Side-chain swaps in a minibinder against a bacterial LicD-family protein

A phenylalanine on a loop, near a strand bearing two arginines, marks this site on the target, a bacterial LicD/FKTN/FKRP nucleotidyltransferase domain-containing protein. Every structure and outcome here is computed rather than measured.

Target sequence: MSGKYRLDSRNADIAVRMLEEVTSIFEEYGIKYVLTAGTLLGIYRENRLLPWDNDLDLRVFREDADQIIRVISKINRTGYLVRVRYQKKKDPPLKLDEVRIIKIYNRKYLFTKGEVMMDCFIATRHEEQYVWSCGGLKHYTKKSVPARFYDKCDSLTFKGKRYSIPSHIDDYLTFRYGDWKTPQEKWDYRRDDGAIIYSRVIAEEKEKSK

Starting 73-residue binder: MTKLEKVVEKLTKERVEAVRNDVDDDEEEVVSYFEYIKIKVDGKLYEVKFIIKFNNITKEAEVTAKVKEIPKQ

A model of the two together, with the target as the first chain:
């Protein structure tokens, strides 16, 4: 589930700092990432985080999953809370019980999450594609993109810091978002993403399987 | 119980309660929460690694708290 709060005013400032600090940690420890989703779209198209967006989004990769877990202590010490999500559906090439999403929150108080969230979705390279899953208890969505978008990365500068982005960026955004140059009032990650392989309602699926 | 064990037990209970209070309905069935903190007990510094595995269906928490003494800085 995406974040509950919009990236306005104060939350936008917190989000910019979080983006800088977390990606700097990833860079320091050799963890490959790219900006993705609304974060990439807002920065690339409009040179800002989108105020109607609910979270920050990064793409990270299976080969780095263990290293990301090891740097959680550094992320905590910088001021953030970390929650880890696992693959709970056997769905090759995705393996049951492997880490699939790392969620990072700013702190409101000591152990209480704040209003700003970053999702780091782990993609697995398989047969010239990168594959991942998203969703929660009610929905499961499997996605992929051609491997060429992540095999090499480009960069862009936002507020004085260089960030890694997918290669062939215009093609990538068209693949994911269609007419991405026009802001979309309604876009659903379970329905509208060009990367969707399939999307299912989990409760309805379980009833049909009985 | 030692003074260190009492401090760690209190910190553990606080974190479990915070996780229970912050869980969204749309979270995955199982979520792992990671936190590293530094504490000082009787003039010595410790690092505590918390891993809280929370099940959003059963509402049960499994907690690992590993403690390591660290040098002063």
């Amino acid at each position: 589930m995406s974040g509950k709060y919009r990236l306005d005013s104060r939350n936008a400032d917190i989000a910019v700092r979080m983006l800088e600090e977390v990606t700097s940690i990833f860079e320091e420890y050799g963890i490959k990432y790219v900006l993705t989703a609304g974060t990439l779209l807002g920065i690339y198209r409009e040179n800002r985080l989108l105020p109607w967006d609910n979270d920050l989004d990064l793409r990270v990769f299976r080969e780095d999953a263990d290293q990301i877990i090891r740097v959680i202590s550094k992320i905590n010490r910088t001021g953030y809370l970390v929650r880890v999500r696992y693959q709970k559906k056997k769905d090759p090439p995705l393996k049951l019980d492997e880490v699939r999403i790392i969620k990072i929150y700013n702190r409101k108080y000591l152990f209480t999450k704040g209003e700003v969230m970053m999702d780091c979705f782990i993609a697995t390279r398989h047969e010239e594609q990168y594959v991942w899953s998203c969703g929660g208890l009610k929905h499961y969505t499997k996605k992929s993109v051609p491997a060429r978008f992540y095999d090499k990365c480009d960069s862009l500068t936002f507020k004085g810091k260089r960030y890694s982005i997918p290669s062939h960026i215009d093609d990538y955004l068209t693949f994911r978002y269609g007419d991405w140059k026009t802001p979309q009032e309604k876009w659903d990650y379970r329905r509208d993403d060009g990367a969707i392989i399939y999307s299912r309602v989990i409760a309805e699926e379980k009833e049909k399987s009985k | 119980m030692t003074k260190l064990e009492k401090v760690v037990e209190k910190l553990t209970k606080e974190r479990v309660e915070a996780v229970r209070n912050d869980v969204d309905d749309d979270e995955e069935e199982v979520v792992s929460y990671f936190e590293y903190i530094k504490i000082k007990v009787d003039g010595k510094l410790y690092e505590v690694k918390f891993i809280i595995k929370f099940n959003n269906i059963t509402k049960e928490a499994e907690v690992t708290a590993k403690v390591k003494e660290i040098p002063k800085q």

Each round makes swaps in the running best, initially the starting binder. Of the residues named below, those numbered 72 or higher are the target's and the rest are the binder's.

1. Problem: What does Y33→F/F34→N/I57→F do? Solution: The modelled interface deteriorates. In the binder's first strand, Y33 originally rests on target R83 and F34 on I72 and V84. The variant cannot be placed reliably, so a mismatch between polar asparagine and that hydrophobic patch is only a possibility.

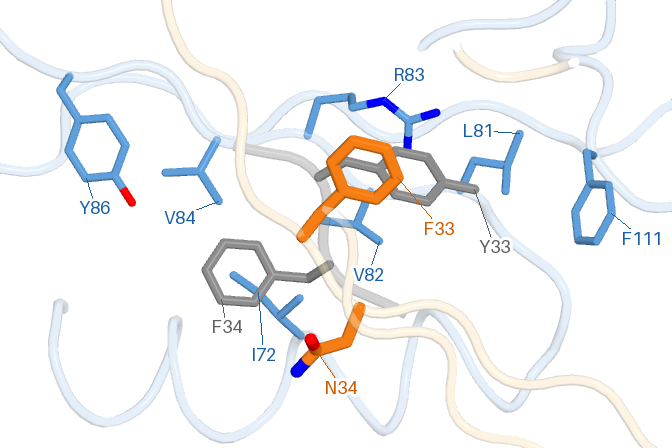
F34→N/Y33→F near target I72, R83 and V84, with old side chains gray, new ones orange and target residues blue. Only one of the repeated predictions is pictured each time, with dashes for its possible hydrogen bonds; the description keeps to bonds found in a majority of the models.

2. Problem: How does Y33→H fare alone? Solution: The modelled interface improves greatly, giving a new running best. Histidine keeps the packing on target R83, adds a hydrogen bond to it and reaches L81. Its smaller, polar ring probably fits better beside the arginine.

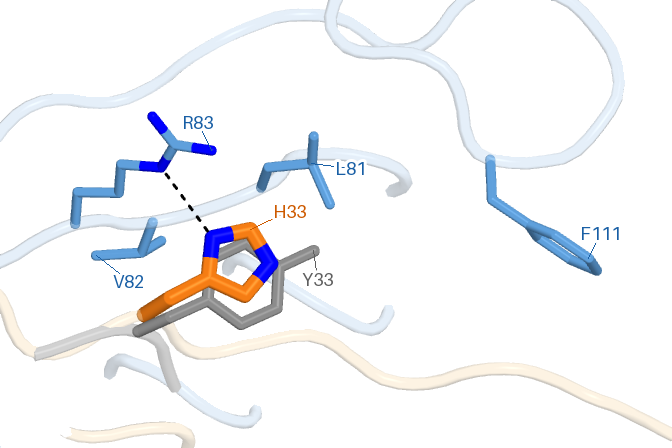
Y33→H beside target L81 and R83.

3. Problem: What comes of E35→Q/I37→L/E47→Q? Solution: The modelled interface holds about level, and the running best stays. Leucine packs against target F111 as isoleucine does, and Q35 joins it, while Q47 gives up the salt bridge to R77. Gains and losses may cancel.

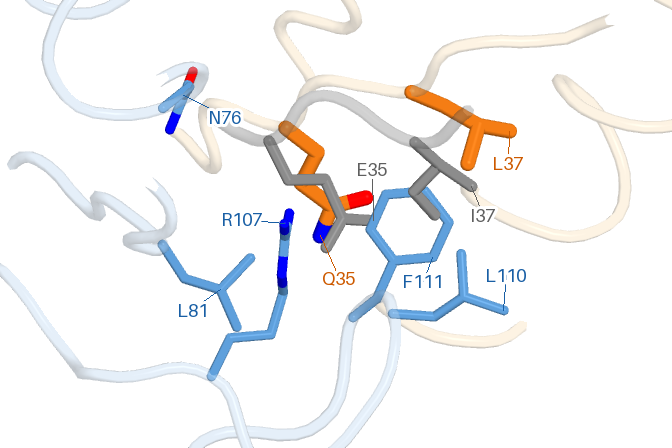
E35→Q/I37→L near target L110 and F111.

4. Problem: What follows from E29→L/F34→L/E35→D? Solution: This set makes the modelled interface deteriorate. L34 keeps its backbone hydrogen bonds but no longer covers target V82 and V84, and L29 only grazes K88. The lost packing may outweigh D35's new salt bridge to R107.

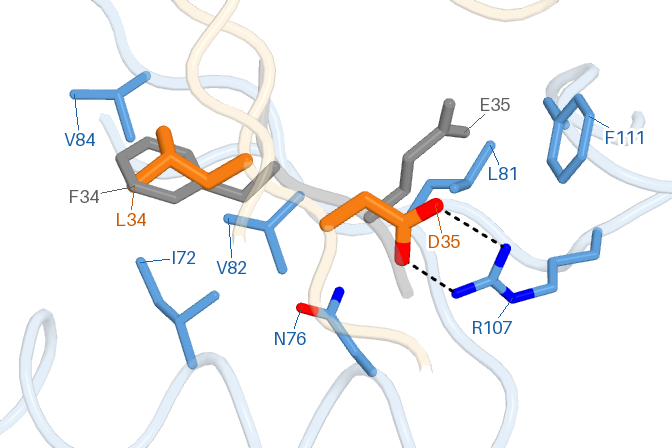
F34→L/E35→D near target I72, V82, V84 and R107.

5. Problem: How does D22→S/D25→V/E47→Y compare? Solution: The modelled interface deteriorates. In the binder's helix, D22's salt bridges to target R83 and K113 give way to a hydrogen bond with R83 and contact with F111. Y47 lies against R77 without pairing its charge. Removing acids from so basic a site is a plausible cost.

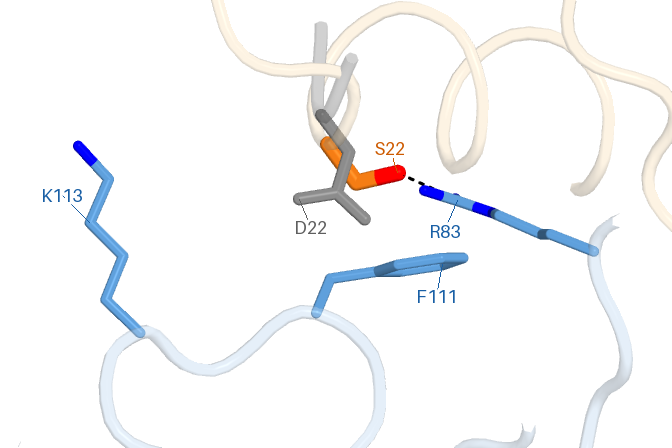
D22→S beside target R83, F111 and K113.

6. Problem: What happens with D25→E/F34→L/E35→S? Solution: Against the running best, the modelled interface deteriorates. L34 loses its packing on target V82, and neighbouring H33 loses L81 and its hydrogen bond to R83. The loop residues E25 and S35 offer little in exchange.

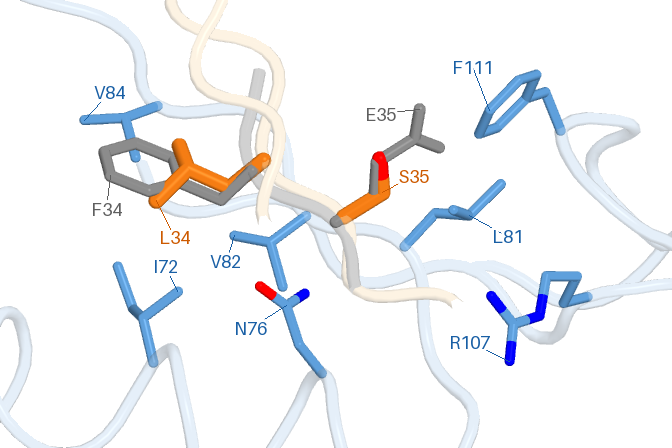
F34→L/E35→S near target I72, N76 and V82.

7. Problem: Where does R15→A/E27→V/F34→Y lead? Solution: The modelled interface improves, and all three swaps carry forward. Y34 now faces target L81 and F111, hydrogen bonding to R83 and the F111 backbone. H33 inherits the contacts with I72, N76 and V82, suggesting that the strand slides by one residue. A15 gathers around F111 with L11, E14 and A18, perhaps because alanine lets the helix approach. V27 trades a salt bridge with R85 for packing. No single swap can be credited.

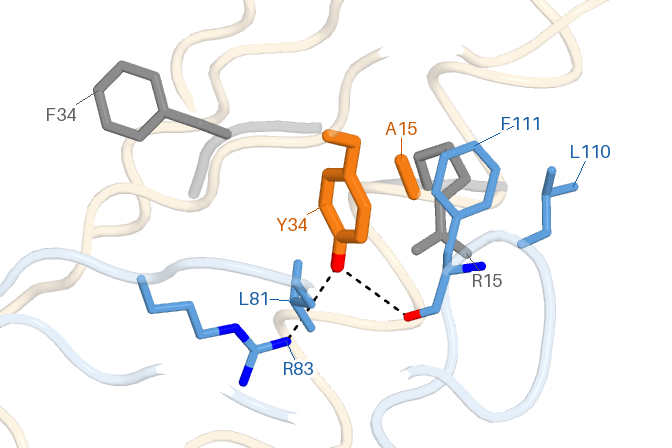
F34→Y/R15→A near target L81, R83 and F111, with the old binder laid onto the new pose.

8. Problem: What is the effect of D22→Y/V27→A/I57→V? Solution: The modelled interface deteriorates sharply. Y22 reaches target Y105 but forfeits the R83 salt bridge, while the smaller A27 and V57 lose packing on R85 and L137 respectively. The binder shifts, and its D26 loses its hydrogen bonds to L137.

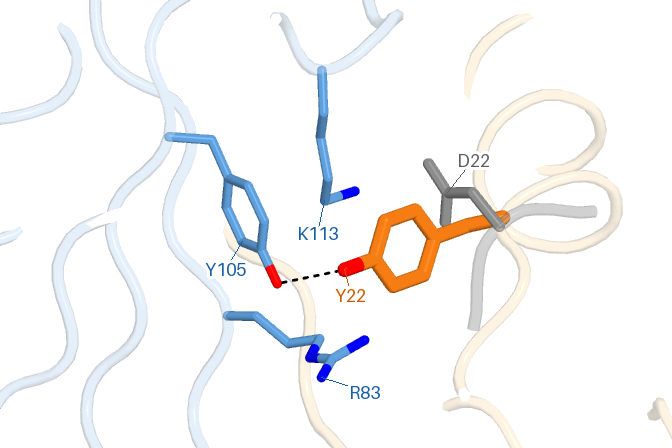
D22→Y beside target R83, Y105 and K113.

9. Problem: How does D26→M/V31→Q/H33→V turn out? Solution: The modelled interface deteriorates. D26 hydrogen bonds to the backbone of target G136, L137 and K138, a role methionine's nonpolar side chain cannot fill. Positions 31 and 33 also lose their backbone pairing with V84 and V82, so the damage may be shared.

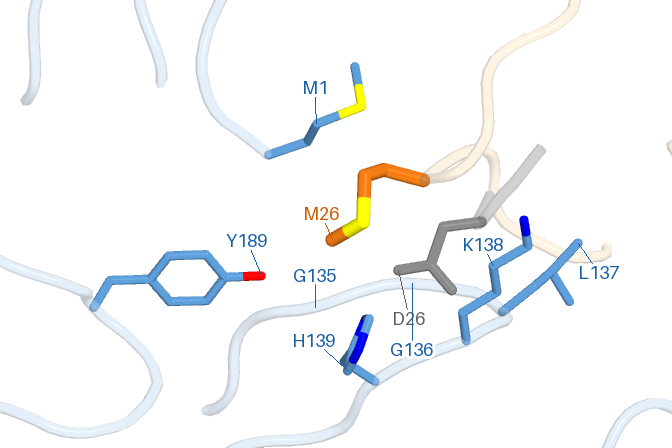
D26→M beside target G136, L137 and K138.

10. Problem: What does F50→I do by itself? Solution: With this one swap, the modelled interface deteriorates. F50, in the third strand, touches target F111, whereas isoleucine finds no lasting contact. The pose moves and D26 parts from L137, so the ring may help position the whole binder.

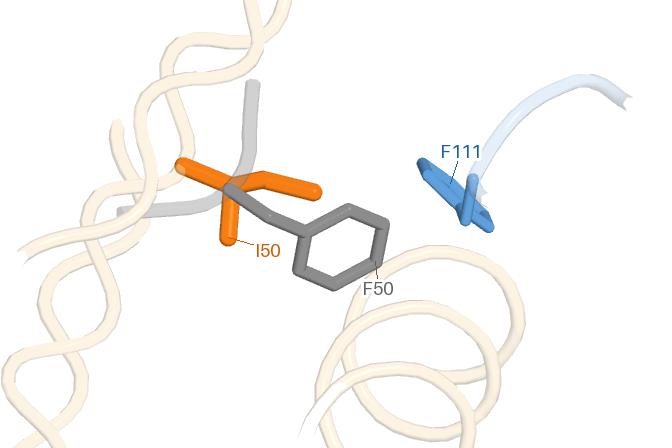
F50→I near target F111.

11. Problem: And H33→F? Solution: The modelled interface deteriorates. Phenylalanine lies against target R83, leaving I72 and the backbone hydrogen bonds to N76 and V82. The larger, nonpolar ring seems ill suited to this strand alignment.

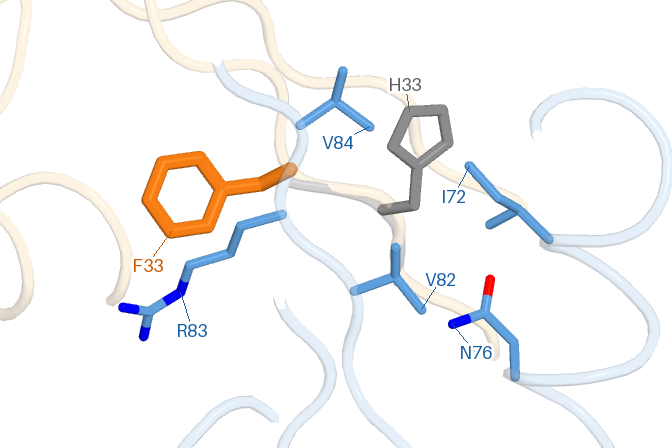
H33→F among target I72, N76, V82 and R83.

12. Problem: What results from D22→W/E28→W/H33→M? Solution: The modelled interface deteriorates severely. Both tryptophans find broad contact, but the salt bridges from D22 to target R83 and from E28 to R85 and R100 vanish. M33 merely brushes V82 and F111 as the binder moves. Added bulk apparently cannot replace charge and strand pairing.

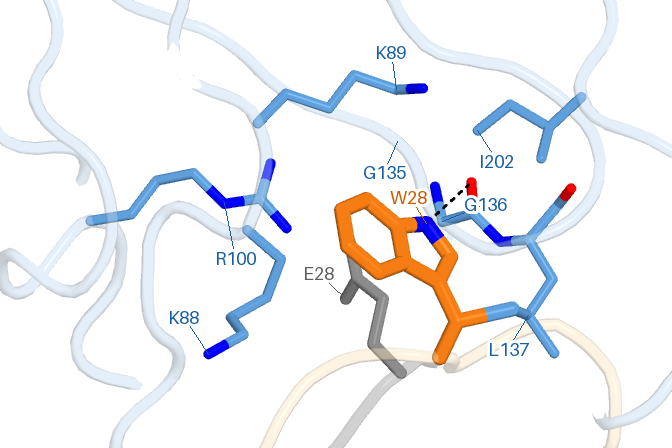
E28→W near target K88, R100 and L137.

13. Problem: How does E14→L/Y34→I/Y36→Q perform? Solution: The modelled interface improves, making this the running best. L14 offers target F111 a hydrophobic neighbour in place of an acid. I34 keeps contact with L81 and F111 without tyrosine's hydrogen bonds. Q36 retains R77 but leaves S73 and N76, possibly making room for E35, which gains a salt bridge to R77 and a backbone hydrogen bond to R107. The swaps' separate contributions are unknown.

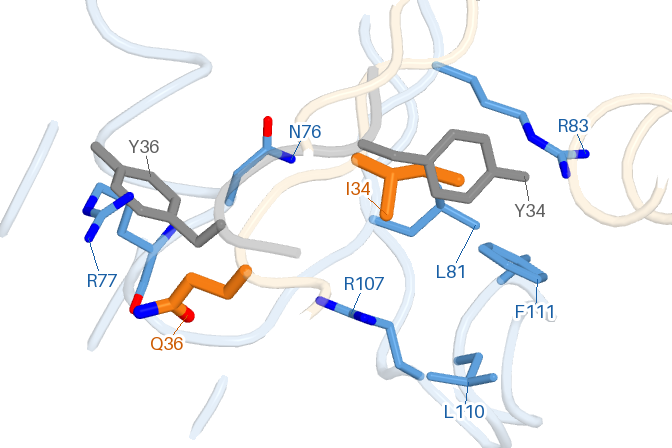
Y34→I/Y36→Q near target R77, L81 and F111.

14. Problem: What about D26→Q/S32→D/E35→S? Solution: Here the modelled interface deteriorates. Q26 keeps only the backbone pairing with target L137, and S35 loses its bonds to S73, R77 and R107. D32 leaves R83 to pair with V84, suggesting that the strand slips back.

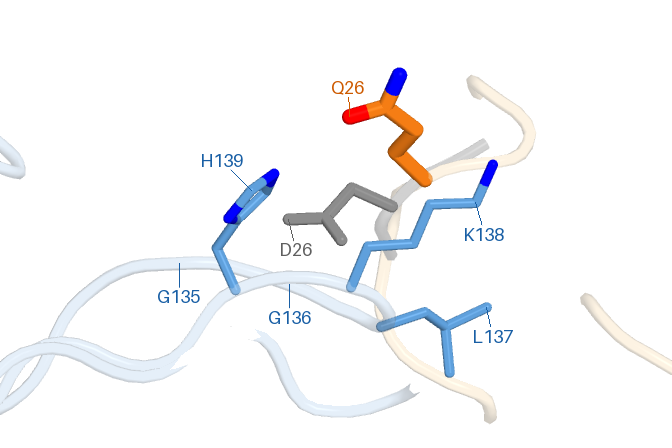
D26→Q beside target G136, L137 and K138.

15. Problem: What does D26→I/H33→Y/E35→Y bring? Solution: The modelled interface deteriorates by a wide margin. I26 releases the target's G136–K138 loop, Y33 cedes I72 and V82 to I34, and Y35 exchanges its polar bonds for contact with L81 and F111. Disturbing these anchors together probably explains why the pose changes.

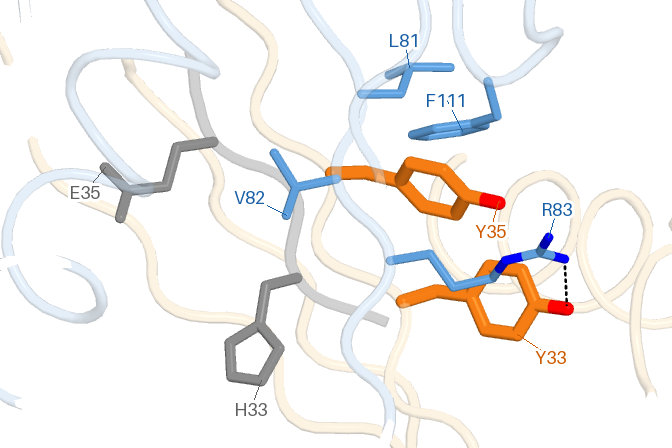
E35→Y/H33→Y near target L81, R83 and F111, with the old binder laid onto the new pose.

16. Problem: How does the design respond to V19→D/D22→L/E35→T? Solution: Its modelled interface deteriorates steeply. D19 takes over the salt bridge to target R83, L22 makes scant contact, and T35 loses R77. The binder shifts and D26 lets go of L137. Moving the acid one helical turn may pull the binder out of place, though T35 could also be responsible.

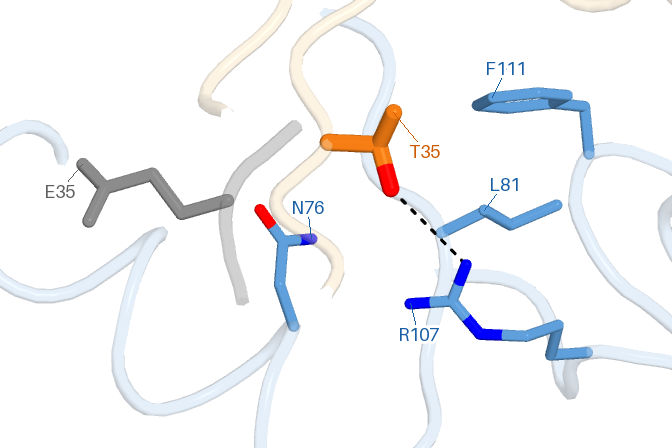
E35→T near target L81, R107 and F111, with the old binder laid onto the new pose.

The best design overall comes from round 13 and carries E14→L/R15→A/E27→V/Y33→H/F34→I/Y36→Q. Its modelled interface is confidently placed and improves greatly on the start.

Final sequence: MTKLEKVVEKLTKLAVEAVRNDVDDDVEEVVSHIEQIKIKVDGKLYEVKFIIKFNNITKEAEVTAKVKEIPKQ

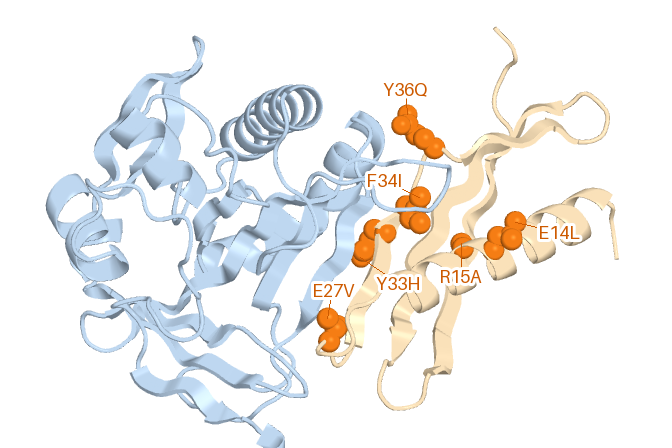
The final complex, with the target pale blue, the binder pale orange and side chains that differ from the start as orange spheres.

The predictions favor a hydrophobic cradle for target F111, made of binder L11, L14, A15, A18, I34 and I37, with phenylalanine kept at 50. They also favor a strand paired through V31 and H33 to target V84 and V82. Histidine at 33 has the most direct support, outranking both tyrosine and phenylalanine in single swaps.

Around that core, the predictions favor well-placed acids: D22 for target R83, E28 for R85 and R100, E29 for K88, E35 and E47 for R77, and a short D26 against the G136–K138 backbone. Though mostly drawn from combined swaps, the patterns to avoid are replacing the acids at 22, 26, 28 and 35 with neutral or bulky side chains, and putting a larger ring at 33.